# Mutating a minibinder against a Methanobrevibacter FMN reductase

The target is an NADPH-dependent FMN reductase from Methanobrevibacter, possibly a single domain of it: MSGLIVYYSYKNHTRMIAEKISEITGFDLCEIKTVDDYTDDYDALVDETVDNLKSQTKPELQPLDKDISGYDTIVVGSPVWWYTIAPPIRTFLSSNDFTGKTVIPFVTHAGWPRSAIKEASRVAEANGANVENPMEIQFTTDYDADELVTSGDDIKSWINSL

The starting design is a 68-residue minibinder: QEESVFTEEDRKLAKEIIEDFEKSDDSPESPIEMIEKFREKGFTVKEIKEVVRSDGFDPFDDRPSYRQ

Predicted structure:
């Protein structure tokens, strides 16, 4: 059984979860990077991404370090930005053929995940995926503390079910 | 010490929009509709952000620090 963890993380919360999955499962890691970097100013990022919501922007990605064709299971991780998946994950899910693959989406959020996990699942399914075990992982709003609200036991149980 | 950014009328309107959003289904269009309602009423993106964060939640995870 081969698995790949494809994720986008701006600072660290989504990466933290991806690394925990890899540690427990042995799945390979694949970080998504955009060709053009997002701003490092939170207020400017909020402004920029509001317009991206309306247009459902799909930013160009740097080439992935791993080829998804070699994996039966693809774990896909995104932060929640403006109540949905981050645009780089929209590009990844909409640009690939997942026929014959299991896709396991997860999102990290700060209290209002809304449609993010459903959107990830729907786009993956539209591209041939068998979606299983979607997961929402909540962190506190104290972004410097990197503290979970979601129980560590629930996260571990979810990872063990993959 | 904390200053209101909005008039009392603005805060009432913002709460109504958020309550409508909280009652909506989790369709992908729902966040876009909420933002459109705020914009139609003259709220800036910064004001929208302030309203949603004042409820103890942040619409962004895994993002830049406030202090860059």
């Amino acid at each position: 059984m081969s698995g790949l963890i494809v994720y986008y993380s701006y600072k660290n919360h989504t990466r933290m979860i991806a690394e925990k999955i890899s540690e427990i499962t042995g799945f390979d890691l694949c970080e998504i990077k955009t060709v053009d970097d997002y701003t490092d100013d939170y207020d400017a990022l909020v402004d920029e991404t509001v317009d991206n919501l309306k247009s459902q922007t799909k930013p160009e990605l740097q080439p992935l370090d791993k080829d998804i064709s070699g994996y039966d299971t693809i774990v896909v991780g995104s932060p929640v930005w403006w109540y949905t998946i981050a645009p780089p994950i929209r590009t990844f899910l909409s640009s690939n053929d997942f026929t014959g693959k299991t896709v396991i989406p997860f999102v990290t959020h700060a209290g209002w995940p809304r449609s993010a996990i459903k959107e990830a699942s729907r786009v993956a399914e539209a591209n041939g995926a068998n979606v299983e075990n979607p997961m929402e992982i909540q962190f506190t709003t104290d972004y410097d503390a990197d503290e979970l609200v979601t129980s560590g036991d629930d996260i571990k149980s979810w990872i063990n079910s993959l | 010490q904390e200053e209101s950014v909005f008039t009392e009328e603005d805060r009432k309107l913002a709460k109504e929009i958020i309550e409508d959003f909280e009652k909506s289904d989790d369709s992908p269009e729902s966040p876009i509709e909420m933002i459109e309602k705020f914009r139609e009423k003259g709220f800036t993106v910064k004001e929208i952000k302030e309203v949603v964060r004042s409820d103890g939640f942040d619409p962004f995870d895994d993002r830049p620090s406030y202090r860059q």

The target site is rich in aromatic residues, including Tyr10, Tyr42, Trp81, Trp82, Tyr83, Trp112 and Tyr143. It also takes in a polar stretch from Ser9 to Thr14, a helical surface bearing Val46, Val50 and Leu53, and charged residues such as Asp43, Lys54 and Arg114.

All structures and effects on binding described here are inferred by computation, and none has been measured. Each variant is made from the working design, meaning the best so far, and is compared with it. At the outset this is the starting design, which has no reliably predicted position on the target.

1. What happens when two binder loop residues change together, with D26S and P64N? The result is a predicted loss. Serine removes a negative charge between the first two helices, and asparagine replaces a rigid proline in the C-terminal loop. Neither design docks reliably, so contacts cannot explain the loss, and it cannot be assigned to either mutation. Both are dropped.

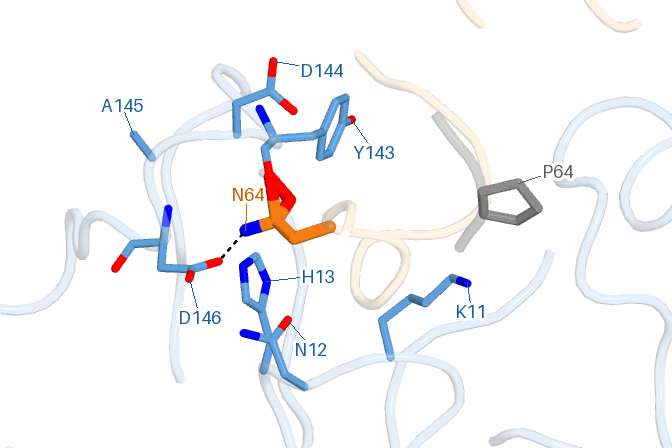
P64N near target Lys11, Asn12, His13 and Tyr143, with the old binder laid onto the new pose, the old side chain gray, the new one orange and target residues blue. These views use one predicted model apiece and draw its polar contacts as dashes; the text counts only contacts that most of the models share.

2. How does the binder fare with D26R and S65L, also in its loops? This pair gives a predicted loss, and the working design stays as it is. Arginine reverses the charge at position 26, while leucine puts a hydrophobic group in place of a small polar one. The placement remains uncertain, and either mutation could be responsible.

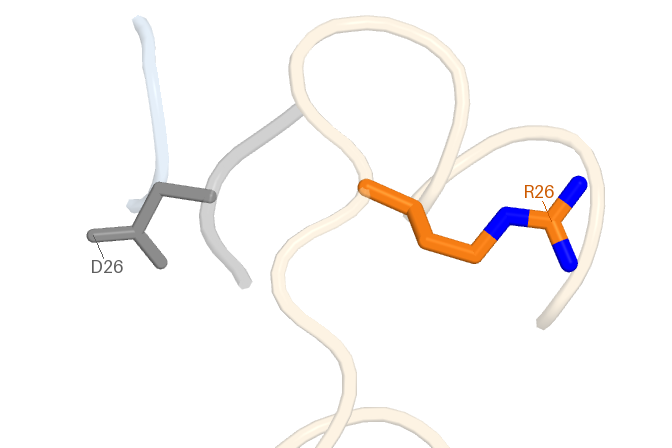
D26R, with the old binder laid onto the new pose and no target residue near enough to be drawn.

3. What do K46P and R53Y do in the binder's third helix? Predicted binding is about the same, and neither is kept. The pair removes two positive charges, adds an aromatic ring and introduces a proline, which can disrupt a helix. With no dependable interface before or after, the result says little about what these positions prefer.

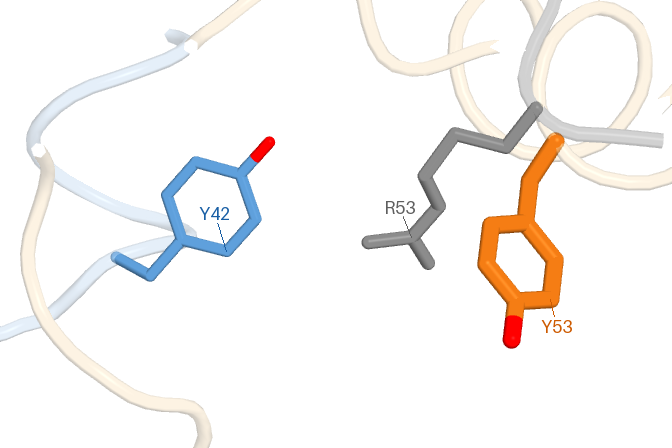
R53Y beside target Tyr42.

4. What follows from R63V in the binder's C-terminal loop? The prediction is essentially unchanged, so Arg63 stays. Valine is short, branched and nonpolar where arginine is long and charged, but this exchange alone does not give the binder a settled position.

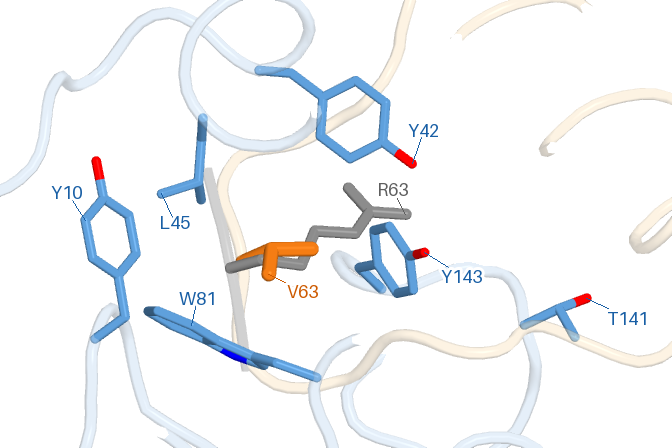
R63V among target Tyr10, Tyr42, Leu45, Trp81 and Tyr143.

5. How does G56L, just after the binder's third helix, affect the design? It brings neither a predicted gain nor a loss and is set aside. Leucine adds hydrophobic surface and restricts a backbone that glycine leaves flexible, yet no trustworthy contacts emerge.

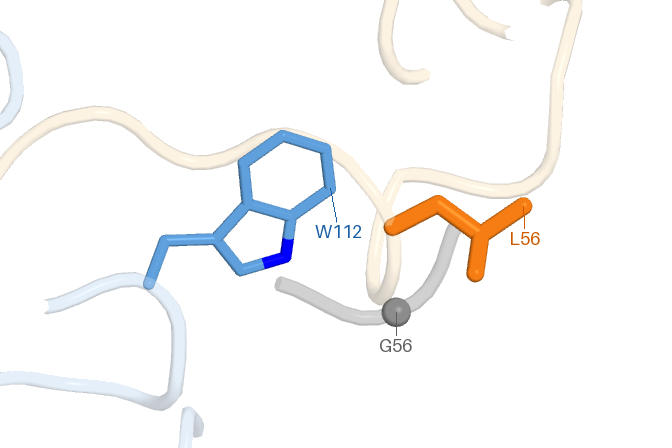
G56L next to target Trp112.

6. What is the effect of D26E, in the loop after the binder's first helix? A predicted loss follows, and Asp26 is retained. Glutamate keeps the negative charge and lengthens the side chain by one carbon. All three variants that replace Asp26 have lost ground, and this one isolates the position. Aspartate's short reach or its influence on loop shape may matter, although the docking is too uncertain to show how.

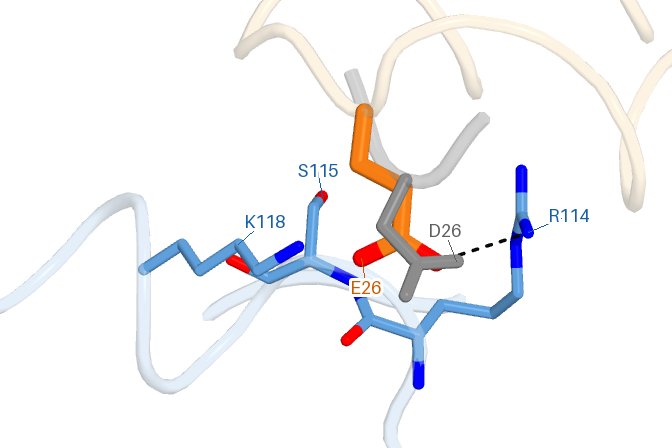
D26E with target Arg114, Ser115 and Lys118.

7. Where does R53Q, in the binder's third helix, leave the design? It stays level in predicted binding, and the mutation is not adopted. Glutamine suits a helix and can form hydrogen bonds without carrying a charge. As with tyrosine at this position, there is no credible interface in which to judge it.

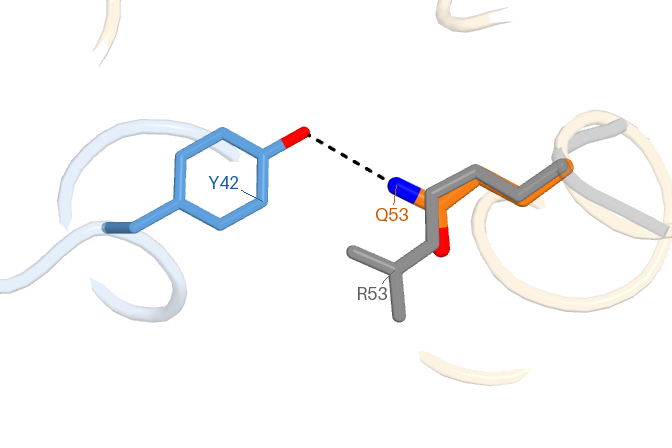
R53Q near target Tyr42.

8. What comes of pairing E22K in the binder's first helix with D58E in its C-terminal loop? No appreciable change is predicted, so both are left behind. One reverses a charge and the other extends an acidic side chain. The binder is still not reliably placed, and the two effects could be small or could cancel.

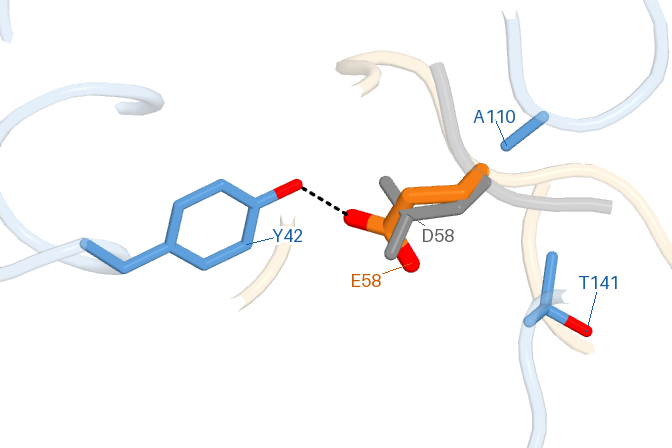
D58E with target Tyr42, Ala110 and Thr141.

9. How does the design respond to Y66K, near the binder's C terminus? Predicted binding holds roughly steady, and Tyr66 remains. Trading an aromatic ring for a flexible, positive side chain leaves the binder's position unresolved, so there are no contacts to compare.

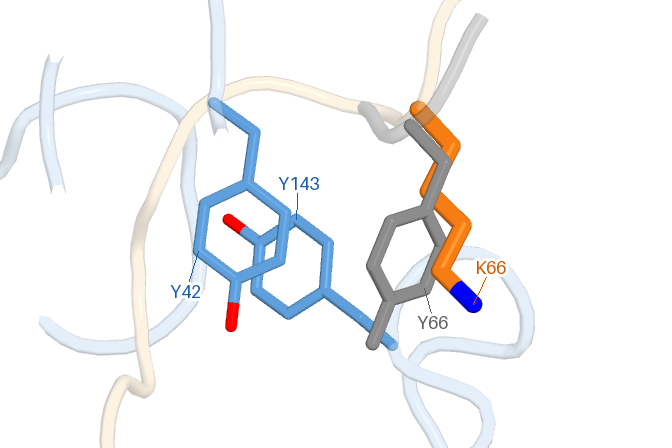
Y66K beside target Tyr42 and Tyr143.

10. What does F60I do in the binder's C-terminal loop? The variant is predicted to be on a par with the working design and is not taken forward. Isoleucine keeps the position hydrophobic but is smaller than phenylalanine and branches close to the backbone. Neither version docks convincingly.

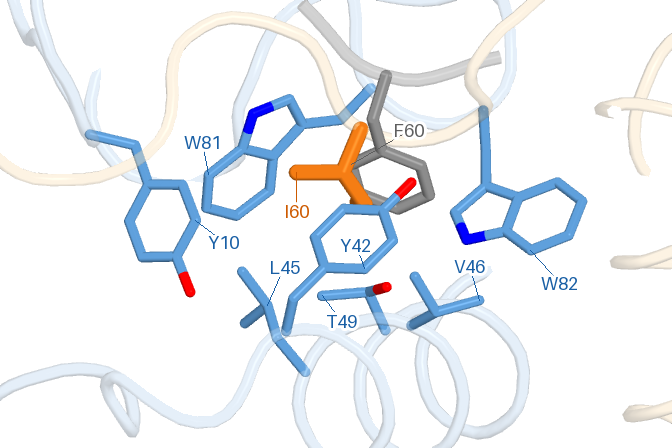
F60I among target Leu45, Val46, Thr49, Trp81 and Trp82.

11. What happens with F57K, early in the same binder loop? It yields a predicted gain and becomes the working design. The binder now has a credible position on the target, with its Lys57 resting against target Gly111. A flexible lysine may fit there more easily than a bulky ring, while leaving its charged tip in water. That is only an inference, since Phe57 has no reliable contacts for comparison and one light touch hardly explains the whole change.

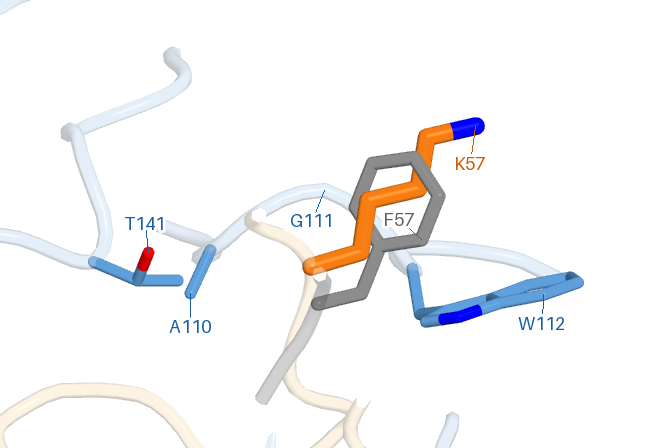
F57K with target Ala110, Gly111, Trp112 and Thr141.

12. How do P31T in the binder's second helix and R63V in its C-terminal loop perform together? The predicted gain is large, and both join F57K in the working design. Binder Pro31 lay against target Tyr83, and threonine keeps that contact while adding target Leu53. Binder Arg63 touched target Tyr42 and Tyr143, and valine adds target Leu45 and Trp81, suggesting that a compact nonpolar group suits these hydrophobic surroundings. Elsewhere, binder Val45 meets target Val46, and a backbone hydrogen bond links binder Asp26 to target Ser115 as one between binder Ser24 and target Arg114 disappears. There are other costs: binder Met34 leaves target Tyr83, and binder Arg39 loses its salt bridge to target Asp51 and approaches the like-charged target Lys54. Neither mutation can take sole credit. R63V made no difference in variant 4, but that binder lacked both Lys57 and Thr31.

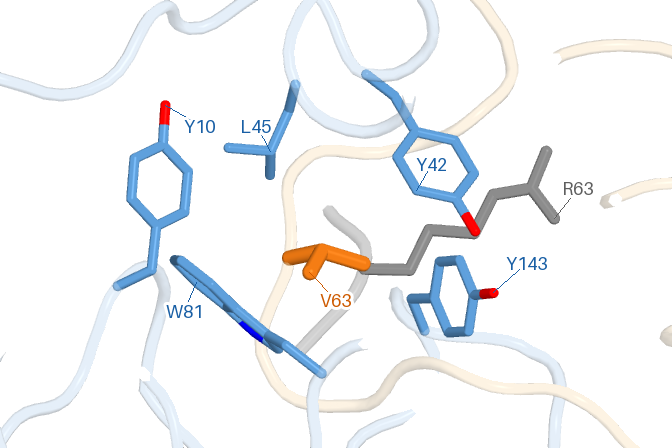
R63V surrounded by target Tyr10, Tyr42, Leu45, Trp81 and Tyr143.

13. What is the effect of F21L in the binder's first helix? It causes a large predicted loss, so Phe21 stays. The phenylalanine ring lies against target Tyr83, Trp112 and Arg114. Leucine keeps the contacts with Tyr83 and Arg114, including a backbone hydrogen bond to the latter, but no longer reaches Trp112. The binder's Asp26 also loses its bond to target Ser115, its Val45 leaves target Val50, and its Lys46 stops packing against target Asp43. New contacts from binder Met34, Arg39 and Val52, to target Tyr83, Asp47 and Trp112 respectively, do not compensate. A broad, flat ring seems to be needed to span this group of target side chains.

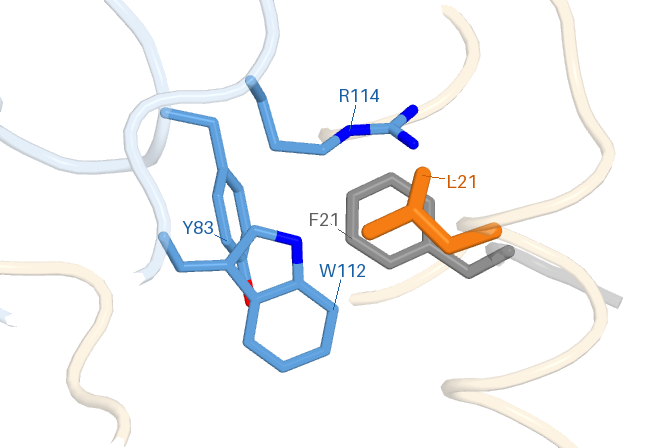
F21L with target Tyr83, Trp112 and Arg114.

14. How does V52L in the binder's third helix turn out? A predicted gain carries it into the working design. Valine only grazes target Tyr83, whereas the longer leucine sits against the ring, probably filling a gap with nonpolar surface. Binder Lys49 also picks up a hydrogen bond to target Tyr143, which may contribute.

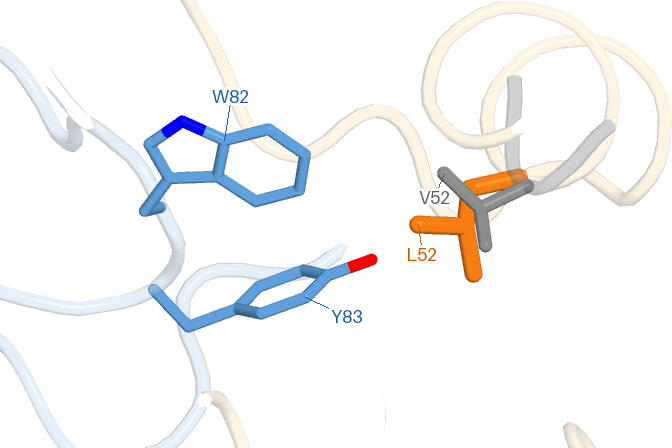
V52L beside target Trp82 and Tyr83.

15. What results from F60L in the binder's C-terminal loop? This is a predicted gain, and the mutation is kept. Phenylalanine contacts target Val46, Trp81 and Trp82, and leucine holds all of these while adding target Thr49. Binder Asp62 gains a contact with target Asn12 and a backbone-to-backbone hydrogen bond with target Lys11, and binder Val45 reaches target Trp82. In exchange, binder Lys49 and Asp58 lose their hydrogen bonds to target Tyr143, and Asp58 no longer packs against it. The smaller side chain may let the loop settle more closely into the site. Isoleucine brought no gain in variant 10, but that binder was not reliably docked, so the two shapes cannot be fairly compared.

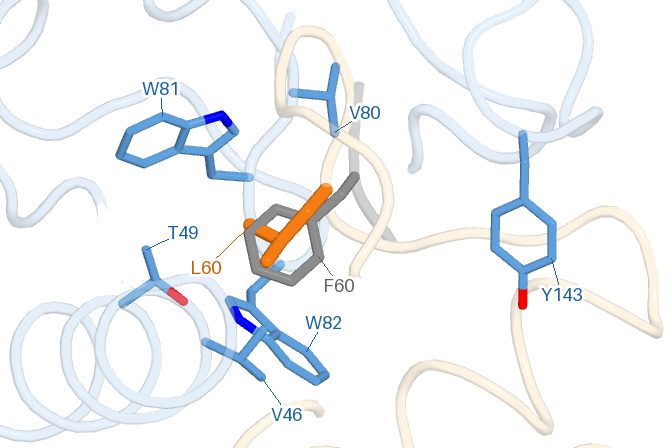
F60L among target Val46, Thr49, Trp81 and Trp82.

16. What does D58Q do in the same binder loop? The outcome is a predicted loss, and Asp58 is retained. Both side chains touch target Ala110, so the direct contact does not explain it. Binder Val63 gains a contact with target Tyr42, but binder Val45 and Leu60 both lose target Trp82, and binder Arg53 loses its hydrogen bond to the backbone of target Thr141. The longer, neutral side chain may shift the loop and its neighbours. Glutamate, tried with another mutation in an undocked binder in variant 8, does not settle whether length or charge matters more.

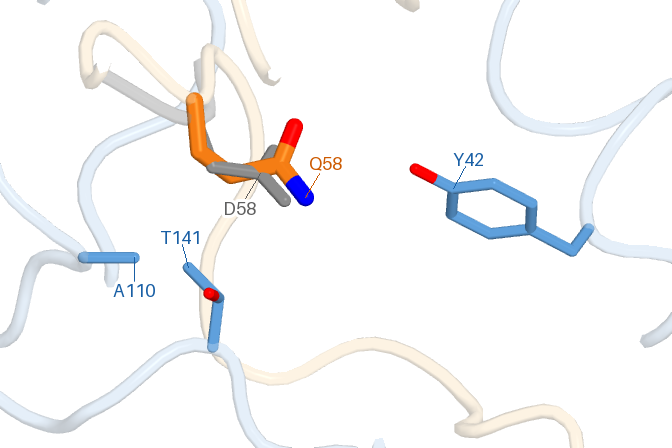
D58Q with target Tyr42, Ala110 and Thr141.

The best design overall is variant 15, which carries P31T, V52L, F57K, F60L and R63V. It shows a large predicted gain over the start and has a confidently modelled interface.

Its sequence is: QEESVFTEEDRKLAKEIIEDFEKSDDSPESTIEMIEKFREKGFTVKEIKEVLRSDGKDPLDDVPSYRQ

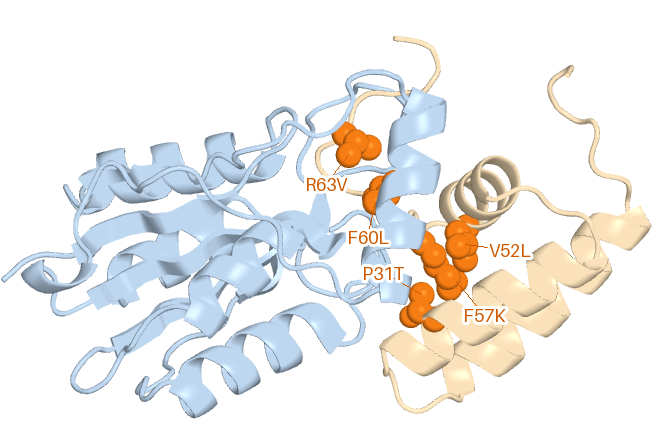
The whole final complex, with the target pale blue, the binder pale orange and the side chains that differ from the start shown as orange spheres.

The predictions favor a binder that covers this target's aromatic surface with nonpolar side chains sized to each spot. Binder position 21 calls for an aromatic ring across target Tyr83, Trp112 and Arg114, and position 52 for leucine's reach to target Tyr83. Leucine at binder position 60 fits against target Val46, Thr49, Trp81 and Trp82. Lysine is preferred to phenylalanine at position 57, where in the final model it lies against target Trp112 and makes a backbone hydrogen bond to target Tyr83. The compact binder residues Thr31 and Val63 are supported as a pair, the first finally meeting target Leu53 and Trp82, and the second target Tyr10, Leu45 and Trp81.

Binder aspartates supply much of the modelled polar contact. Asp26 forms a salt bridge with target Arg114, Asp61 hydrogen bonds to target His13 and Thr108, and Asp62 bonds to target Ser9 and the backbone from Tyr10 to Thr14. The last two were never mutated, so their importance is inferred from the model alone. The predictions argue against shrinking binder Phe21 to leucine, replacing Asp26 even with glutamate, or turning Asp58 into glutamine.